A surface that sets carboxylates beside aromatic rings and exposed backbone poses a mixed chemical problem: a binder must complement charge, cover nonpolar groups and satisfy hydrogen bonds all at once. The target here, a HicB-like antitoxin domain protein of a toxin-antitoxin system, presented such a site, formed by an acidic helix and its neighbouring strands and loops.

The target sequence was: MKSYVFRVVIEEDSFEDGGQAYHAYCPALAGCHTWGHTSEEALVNIQEAVELYVEDLIESSGEIPTDPSKGAVEFDTPSVVVNV

The starting design, an 82-residue helical minibinder, was: MEELLKRAERIERLVRKRLRRDPEALEIFSEFAEEVMRHIRRGEVRSAERVNELLYRGLSIIKMFVARGSDGYYPELERLLR

In silico complex, binder last:
């Protein structure tokens, strides 16, 4: 059983109407960007997007990028991630 | 291009599976994904990265505005396609 851990970035942004938004993206996964009304919502959304992105890669190429310089790491065991 | 269309179709299928219990979000996402595919066919979307960005950003926009009972997703999706 393997696990993959991806660093994500969350930054302040704005919606078209000028309302507060948060933009989240995963540097190791090209085009993996999401939005949220709060940073917490953006984190939930980027988690879902990363899961979908990886599922798509498995179905298409079978290769998951693990570039440590972009914060993507593979482990041969399960992993637990703690955000503090 | 055919490879980009296959990517969009694959992502749409995966997203639809996750939205199976949210028929409003599912309908809106399906319409948006078809619009993205039209942009691909017209040569206006030309990279895998752009396809990914459109579909994953679009998904998050649709889910969070629909969850709030808002049609505010519409101008955001239009901006995204510009």
């Amino acid at each position: 059983m393997k696990s993959y851990v991806f660093r994500v970035v969350i930054e302040e942004d704005s919606f078209e109407d000028g309302g507060q938004a948060y933009h989240a993206y995963c540097p190791a996964l090209a085009g993996c960007h999401t939005w949220g009304h709060t940073s917490e919502e953006a984190l939930v959304n980027i988690q879902e997007a990363v899961e979908l992105y990886v599922e798509d890669l498995i179905e298409s190429s079978g290769e998951i990028p693990t570039d440590p310089s972009k914060g993507a790491v593979e482990f041969d065991t399960p992993s637990v991630v703690v955000n503090v | 291009m055919e490879e980009l269309l296959k990517r969009a179709e694959r992502i749409e299928r995966l997203v639809r599976k996750r939205l199976r219990r949210d028929p409003e979000a599912l309908e809106i996402f399906s319409e948006f994904a078809e619009e993205v595919m039209r942009h691909i066919r017209r040569g206006e979307v030309r990279s895998a990265e752009r396809v990914n960005e459109l579909l994953y950003r679009g998904l998050s926009i649709i889910k969070m505005f629909v969850a709030r009972g808002s049609d505010g997703y519409y101008p955001e999706l239009e901006r995204l396609l510009r």

All structures and binding outcomes described here were computed, not measured.

In the starting model, binder helix 1 laid arginines and a lysine against target Glu51, Glu55, Asp56 and Glu59. Helix 3 ran between the acidic helix and the target segment from Ala30 to His37, while helix 4 met target Phe15 and Glu16. Each mutant was made from, and compared with, the best design so far, called the template.

Mutant M64I was predicted to lower affinity. Binder Met64, in helix 3, lay against target Phe15, Trp35, Gly36, His37 and Glu41, and isoleucine reached the same residues. The contacts did not explain the loss, and methionine was retained.

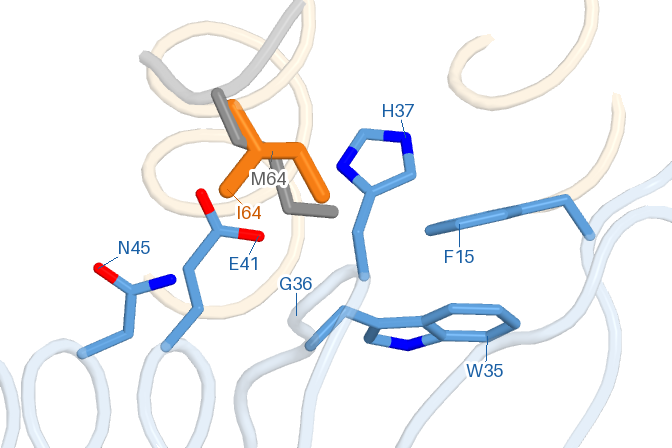
M64I is shown near target Phe15, Trp35 and His37, with the old side chain gray, the new one orange and target residues blue. In every panel, a dashed line is a polar contact in that particular model; some don't hold up in repeat predictions, and the text doesn't count them.

With Y56M, recognition of the target was expected to deteriorate sharply. Binder Tyr56, in helix 3, rested on target Ala49, Leu52 and Tyr53. Methionine exchanged target Leu52 for Cys32, and binder Asn52 and Arg57 lost hydrogen bonds to the target. The broad ring probably seated the helix in a way that a flexible chain could not.

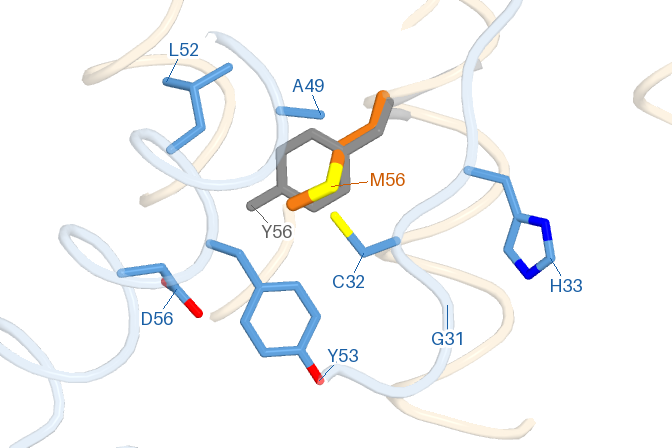
Y56M is shown with target Cys32, Ala49, Leu52 and Tyr53.

For the R18K mutant, modelled binding was on par with that of the template. At this helix 1 position, lysine preserved the salt bridge to target Glu51 and the contact with Leu52, giving up only Glu48. Either cation apparently served, and the template kept its arginine.

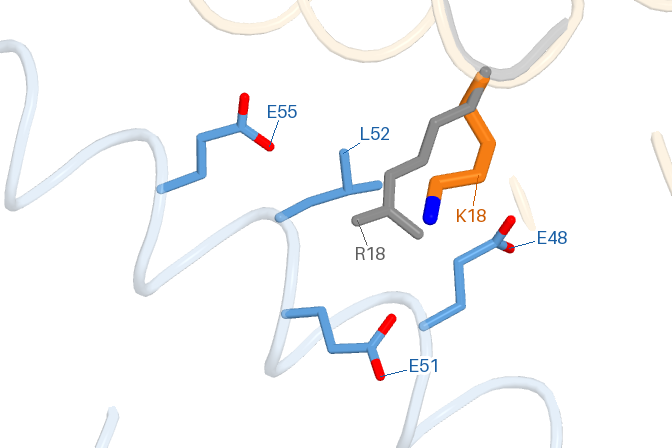
R18K is shown with target Glu48, Glu51 and Leu52.

R10K amounted to a large downgrade in predicted binding. Binder Arg10, in helix 1, formed a salt bridge with target Asp56. Lysine kept it and also reached target Glu59 and Ser60, but binder Arg57 lost hydrogen bonds to target His23 and His33. The local gains may have come at the expense of the fit of helix 3.

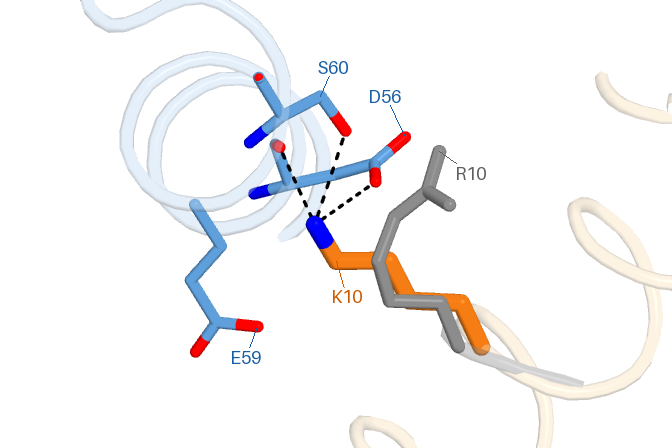
R10K is shown with target Asp56, Glu59 and Ser60.

In a word, the prediction for E53S was better. Like the glutamate before it, binder Ser53 in helix 3 touched target Gly31 and shared a backbone hydrogen bond with it, while binder Arg57 gained a hydrogen bond to target His33. Removing a negative charge near an acidic target may have helped. This mutant became the template.

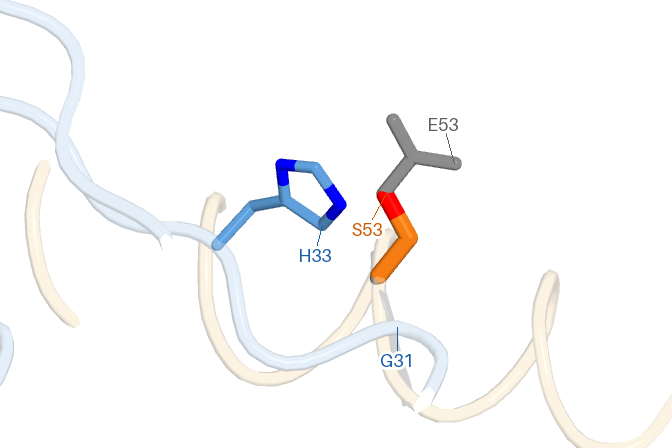
E53S is shown with target Gly31 and His33.

Computationally, the binder carrying R10A/N52I/R79W bound very unfavorably compared with the template. Binder Ala10 lost the salt bridge to target Asp56. In helix 3, Ile52 still touched target Gly31 and Tyr53 but lacked the asparagine's hydrogen bonds to target Ala30 and Tyr53. In helix 4, Trp79 traded a salt bridge with target Glu16 for contact with Asp17. Every substitution removed polar pairing, so none could be blamed alone.

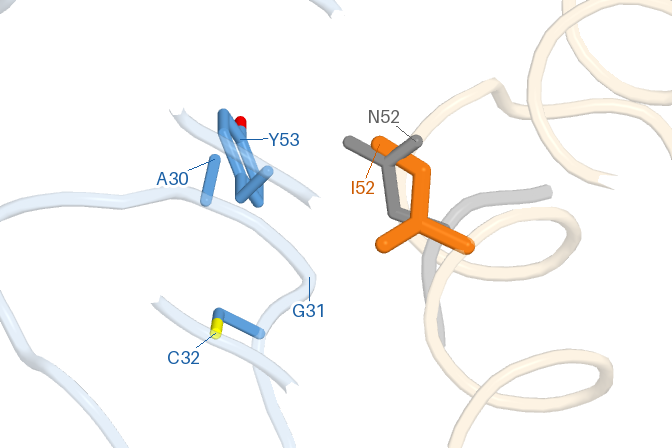
N52I is shown with target Ala30, Gly31 and Tyr53.

Mutant M64I, now made on the template containing Ser53, was predicted to lower affinity greatly. Isoleucine again kept the methionine's partners, but binder Tyr56 drew away from target Ala49, and binder Ser60 from target Asn45. In this background, the branched side chain may have shifted helix 3.

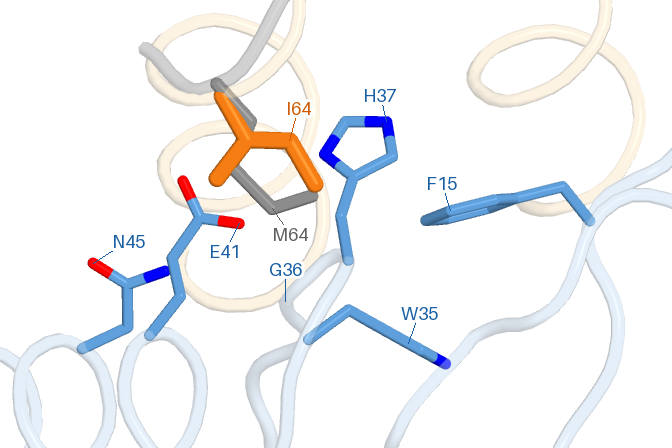
M64I is shown with target Phe15, Trp35, His37 and Asn45.

With R50K, recognition was expected to continue essentially unaltered. Neither arginine nor lysine at this helix 3 position made lasting contact with the target, and the charge was conserved, which probably accounted for the indifference. The substitution was not carried forward.

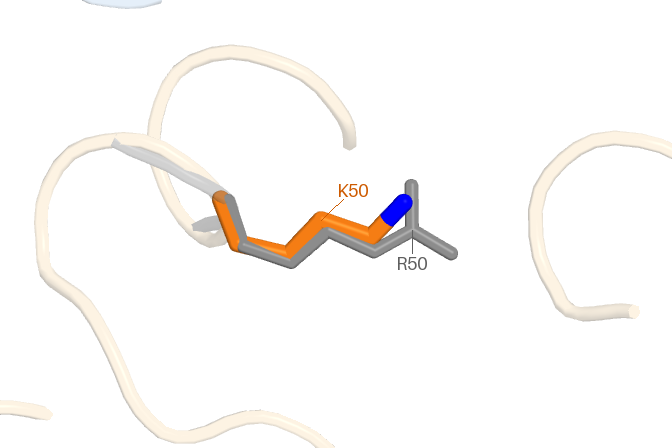
R50K is shown with no target residue near enough to be drawn.

For the L59F mutant, modelled binding was much weaker than that of the template. Binder Leu59, in helix 3, only grazed target Glu48 and Leu52. Phenylalanine pressed against both, while binder Arg18 lost its contact with Glu48. The ring probably crowded the space where helices 1 and 3 met the target.

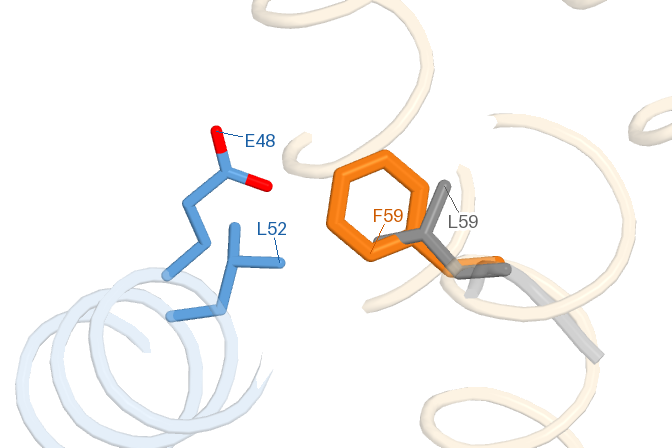
L59F is shown with target Glu48 and Leu52.

S60F represented a severe downgrade in computed binding. Binder Ser60, in helix 3, fitted against target Thr34 and Asn45 and hydrogen-bonded to the backbone of Trp35. Phenylalanine added contacts with target Glu48 and Ala49 but forfeited that bond, and the backbone link from binder Arg57 to target Hi​s33 also disappeared. Bulk here seemed to prop the helix away from the strand.

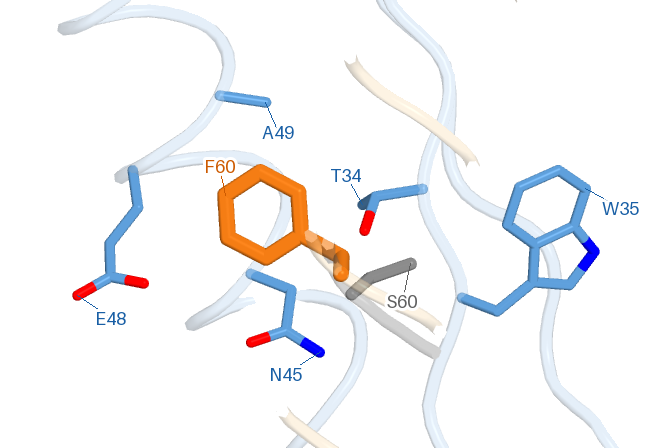
S60F is shown with target Thr34, Trp35, Asn45 and Glu48.

Put briefly, the prediction for R10L was far worse. Leucine could not replace the salt bridge from binder Arg10 to target Asp56 and scarcely reached the surface, while binder Asn52 lost its hold on target Ala30 and Gly31. Since lysine had also fared badly, arginine's shape probably mattered along with its charge.

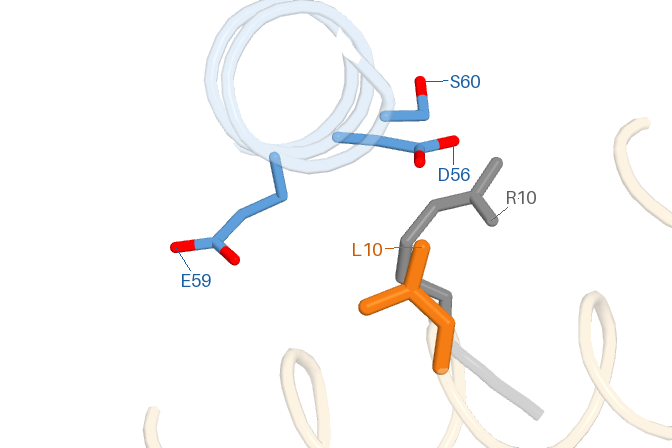
R10L is shown with target Asp56, Glu59 and Ser60.

Computationally, the binder carrying F65R bound far less favorably than the template. Binder Phe65, in helix 3, lay against the rings of target Phe15 and His37, whereas arginine found no stable partner. Binder Glu76 and Arg79 also lost hydrogen bonds to the target backbone. Despite the target's overall acidity, this patch appeared to prefer a ring to a cation.

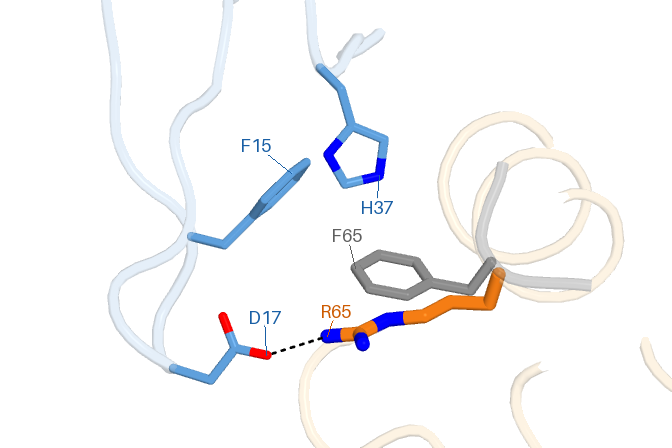
F65R is shown with target Phe15, Asp17 and His37.

Mutant R57G was predicted to enhance affinity. The side chain of binder Arg57, in helix 3, had covered target His33 and Trp35 and hydrogen-bonded to His33. Glycine kept only the bond between its own backbone and that of His33. Lost contacts could not explain a gain, and glycine usually destabilizes helices, but it may have eased the approach to the strand. R57G joined E53S in the template.

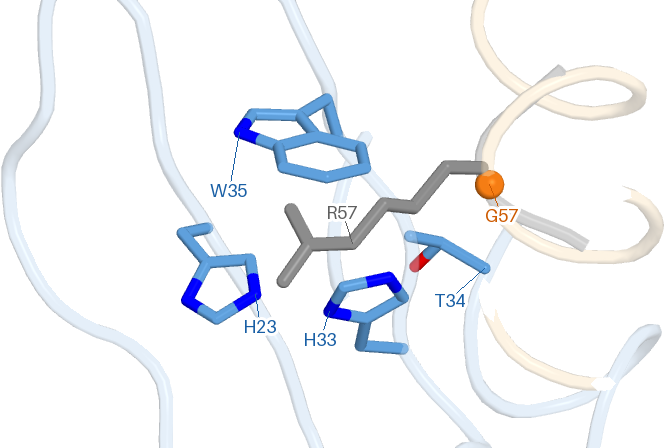
R57G is shown with target His23, His33 and Trp35.

With S53Y/M64I/G72Q, recognition was expected to improve. Binder Tyr53 kept the backbone bond to target Gly31, gave up the serine's hydrogen bonds to His33, and spread over both His33 and Trp35, perhaps using room vacated by binder Arg57. Binder Ile64 regained a contact with target Glu41 that the template had lost, and Gln72, in helix 4, stayed clear of the target, as glycine had. The tyrosine was a plausible contributor, given that M64I alone had twice hurt, but no mutant isolated it. All three substitutions entered the template.

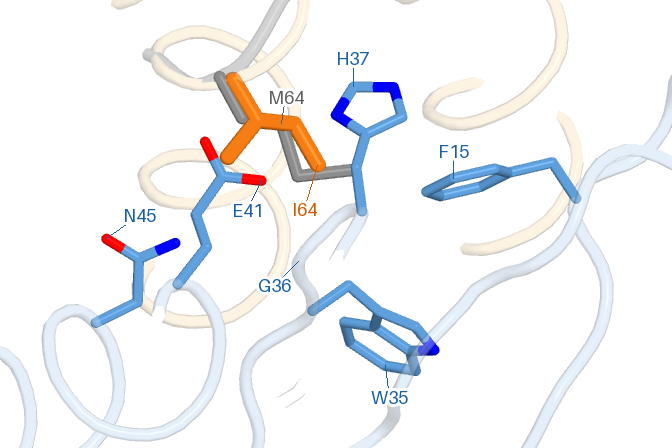
M64I is shown with target Phe15, Trp35, His37 and Glu41.

For the R18W/S60T/I61Q mutant, predicted binding was far weaker than that of the template. The substitutions altered the binder residues that had paired with target Glu51, bonded to the backbone of target Trp35 and rested against that tryptophan, respectively. The mutant could not be placed reliably on the target, so its contacts and the cause of the loss remained unknown.

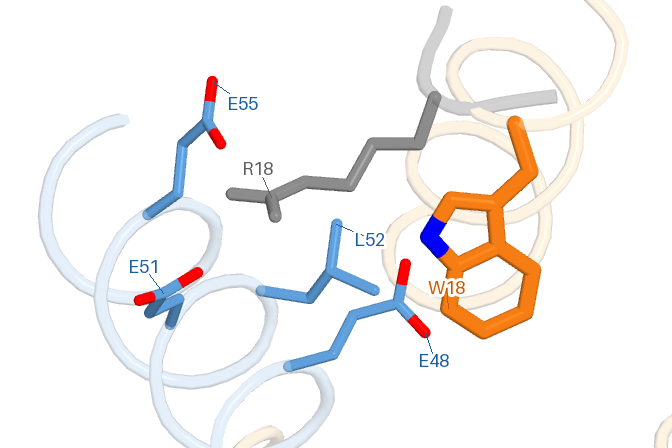
R18W is shown with target Glu48, Glu51, Leu52 and Glu55, the mutant being overlaid on the earlier design's pose.

E49L/Y53W/Y56V counted as a downgrade in modelled binding. Along binder helix 3, Leu49 maintained the contact with target Ala30, while Trp53 hydrogen-bonded to target His33 but lost Trp35 and the backbone bond to Gly31. Binder Val56 fell short of the patch that tyrosine had covered on the target helix. That loss echoed Y56M, although the effects could not be separated.

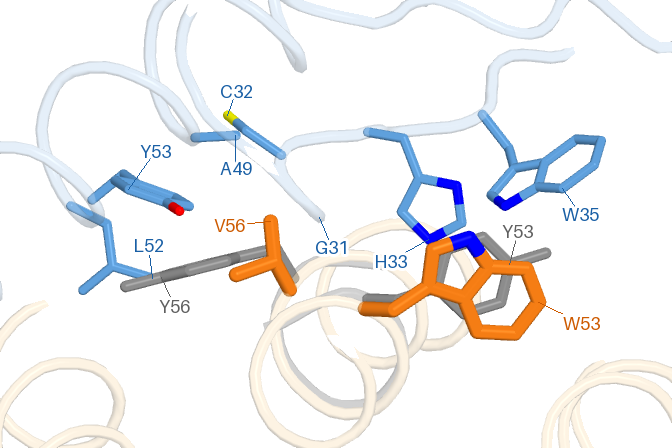
Y56V and Y53W are shown with target Gly31, His33, Trp35, Ala49, Leu52 and Tyr53.

In a word, the prediction for R10N/V15L/R79K was worse. In binder helix 1, Asn10 no longer engaged target Asp56, while Leu15 settled onto target Leu52, which valine had only brushed. Binder Lys79 preserved the salt bridge to target Glu16. Earlier mutants made the loss of Arg10 the likeliest cause, though not a proven one.

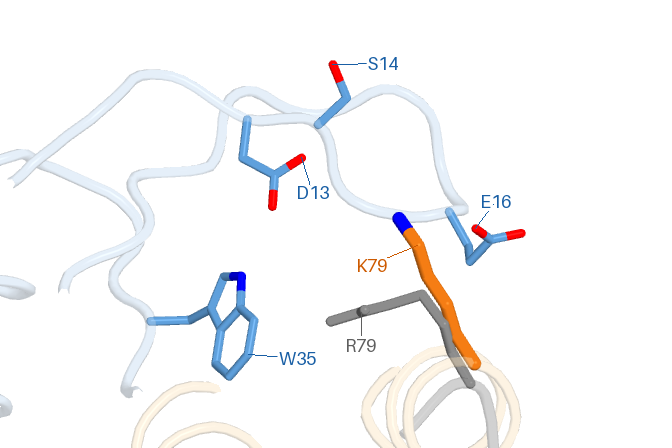
R79K is shown with target Ser14, Glu16 and Trp35.

Computationally, the binder carrying S60Q bound much less favorably than the template. Glutamine still touched target Thr34 and Asn45, but hydrogen-bonded to Glu48 instead of the Trp35 backbone. As with phenylalanine, binder Tyr56 lost target Ala49, and binder position 57 lost its backbone bond to target His33. Polarity alone was apparently insufficient where so little room was available.

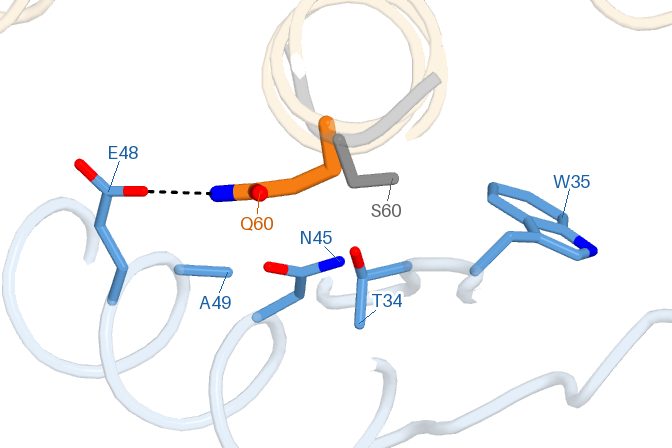
S60Q is shown with target Thr34, Trp35, Asn45 and Glu48.

Mutant E76W was predicted to lower affinity. Binder Glu76, in helix 4, touched target Phe15 and Glu16 and hydrogen-bonded to the Glu16 backbone. Tryptophan bonded to target Asp17 instead and reached Ala21 and Trp35, but binder Ile64 and Phe65 both lost contact with target Phe15. The indole may have competed with them for that ring.

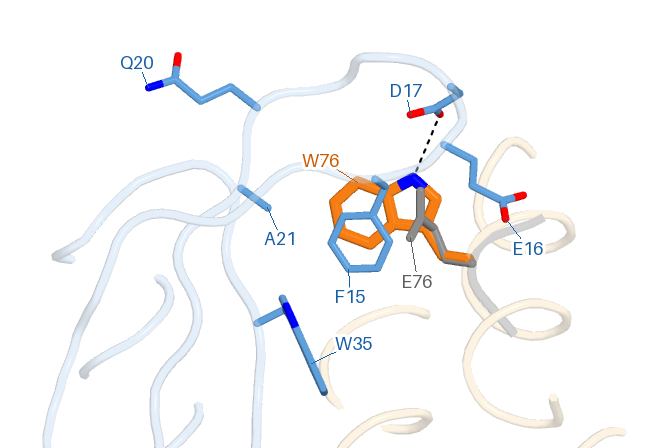
E76W is shown with target Phe15, Glu16, Asp17, Ala21 and Trp35.

The best design overall therefore carried E53Y/R57G/M64I/G72Q relative to the start. Its predicted binding was far better than that of the starting design, and its interface was modelled with confidence.

Its sequence was: MEELLKRAERIERLVRKRLRRDPEALEIFSEFAEEVMRHIRRGEVRSAERVNYLLYGGLSIIKIFVARGSDQYYPELERLLR

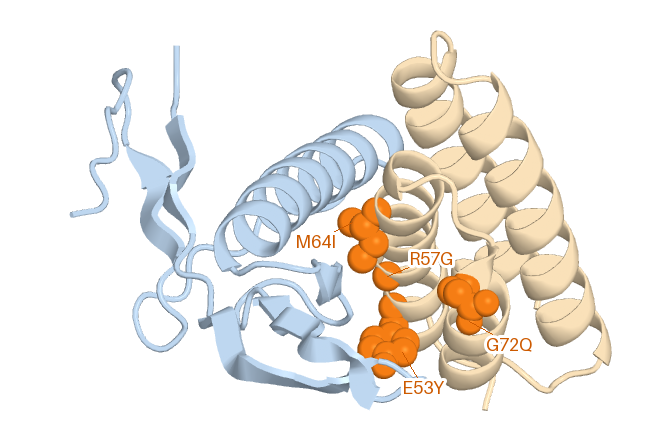
The final complex is shown with the target pale blue, the binder pale orange and the side chains that differ from the start as orange spheres.

Taken together, the predictions favored a cationic binder helix 1 facing the target's acidic helix, with arginine specifically at position 10 for target Asp56, and either arginine or lysine at position 18 for target Glu51. In helix 3 they favored small residues where the backbones drew close, namely Gly57 beside target His33 and Ser60 bonded to target Trp35. Larger binder side chains surrounded these: Tyr56 on the target helix, Phe65 on target Phe15 and His37, and, supported only in combination, Tyr53 and Ile64 around target Trp35. In helix 4, the favored design kept Glu76 and a cation at position 79 beside target Glu16.

The predictions disfavored bulk at binder positions 59, 60 and 76, removal of the rings at 56 and 65, and every replacement tried for Arg10. Added local contacts were a poor guide whenever established ones were lost along helix 3.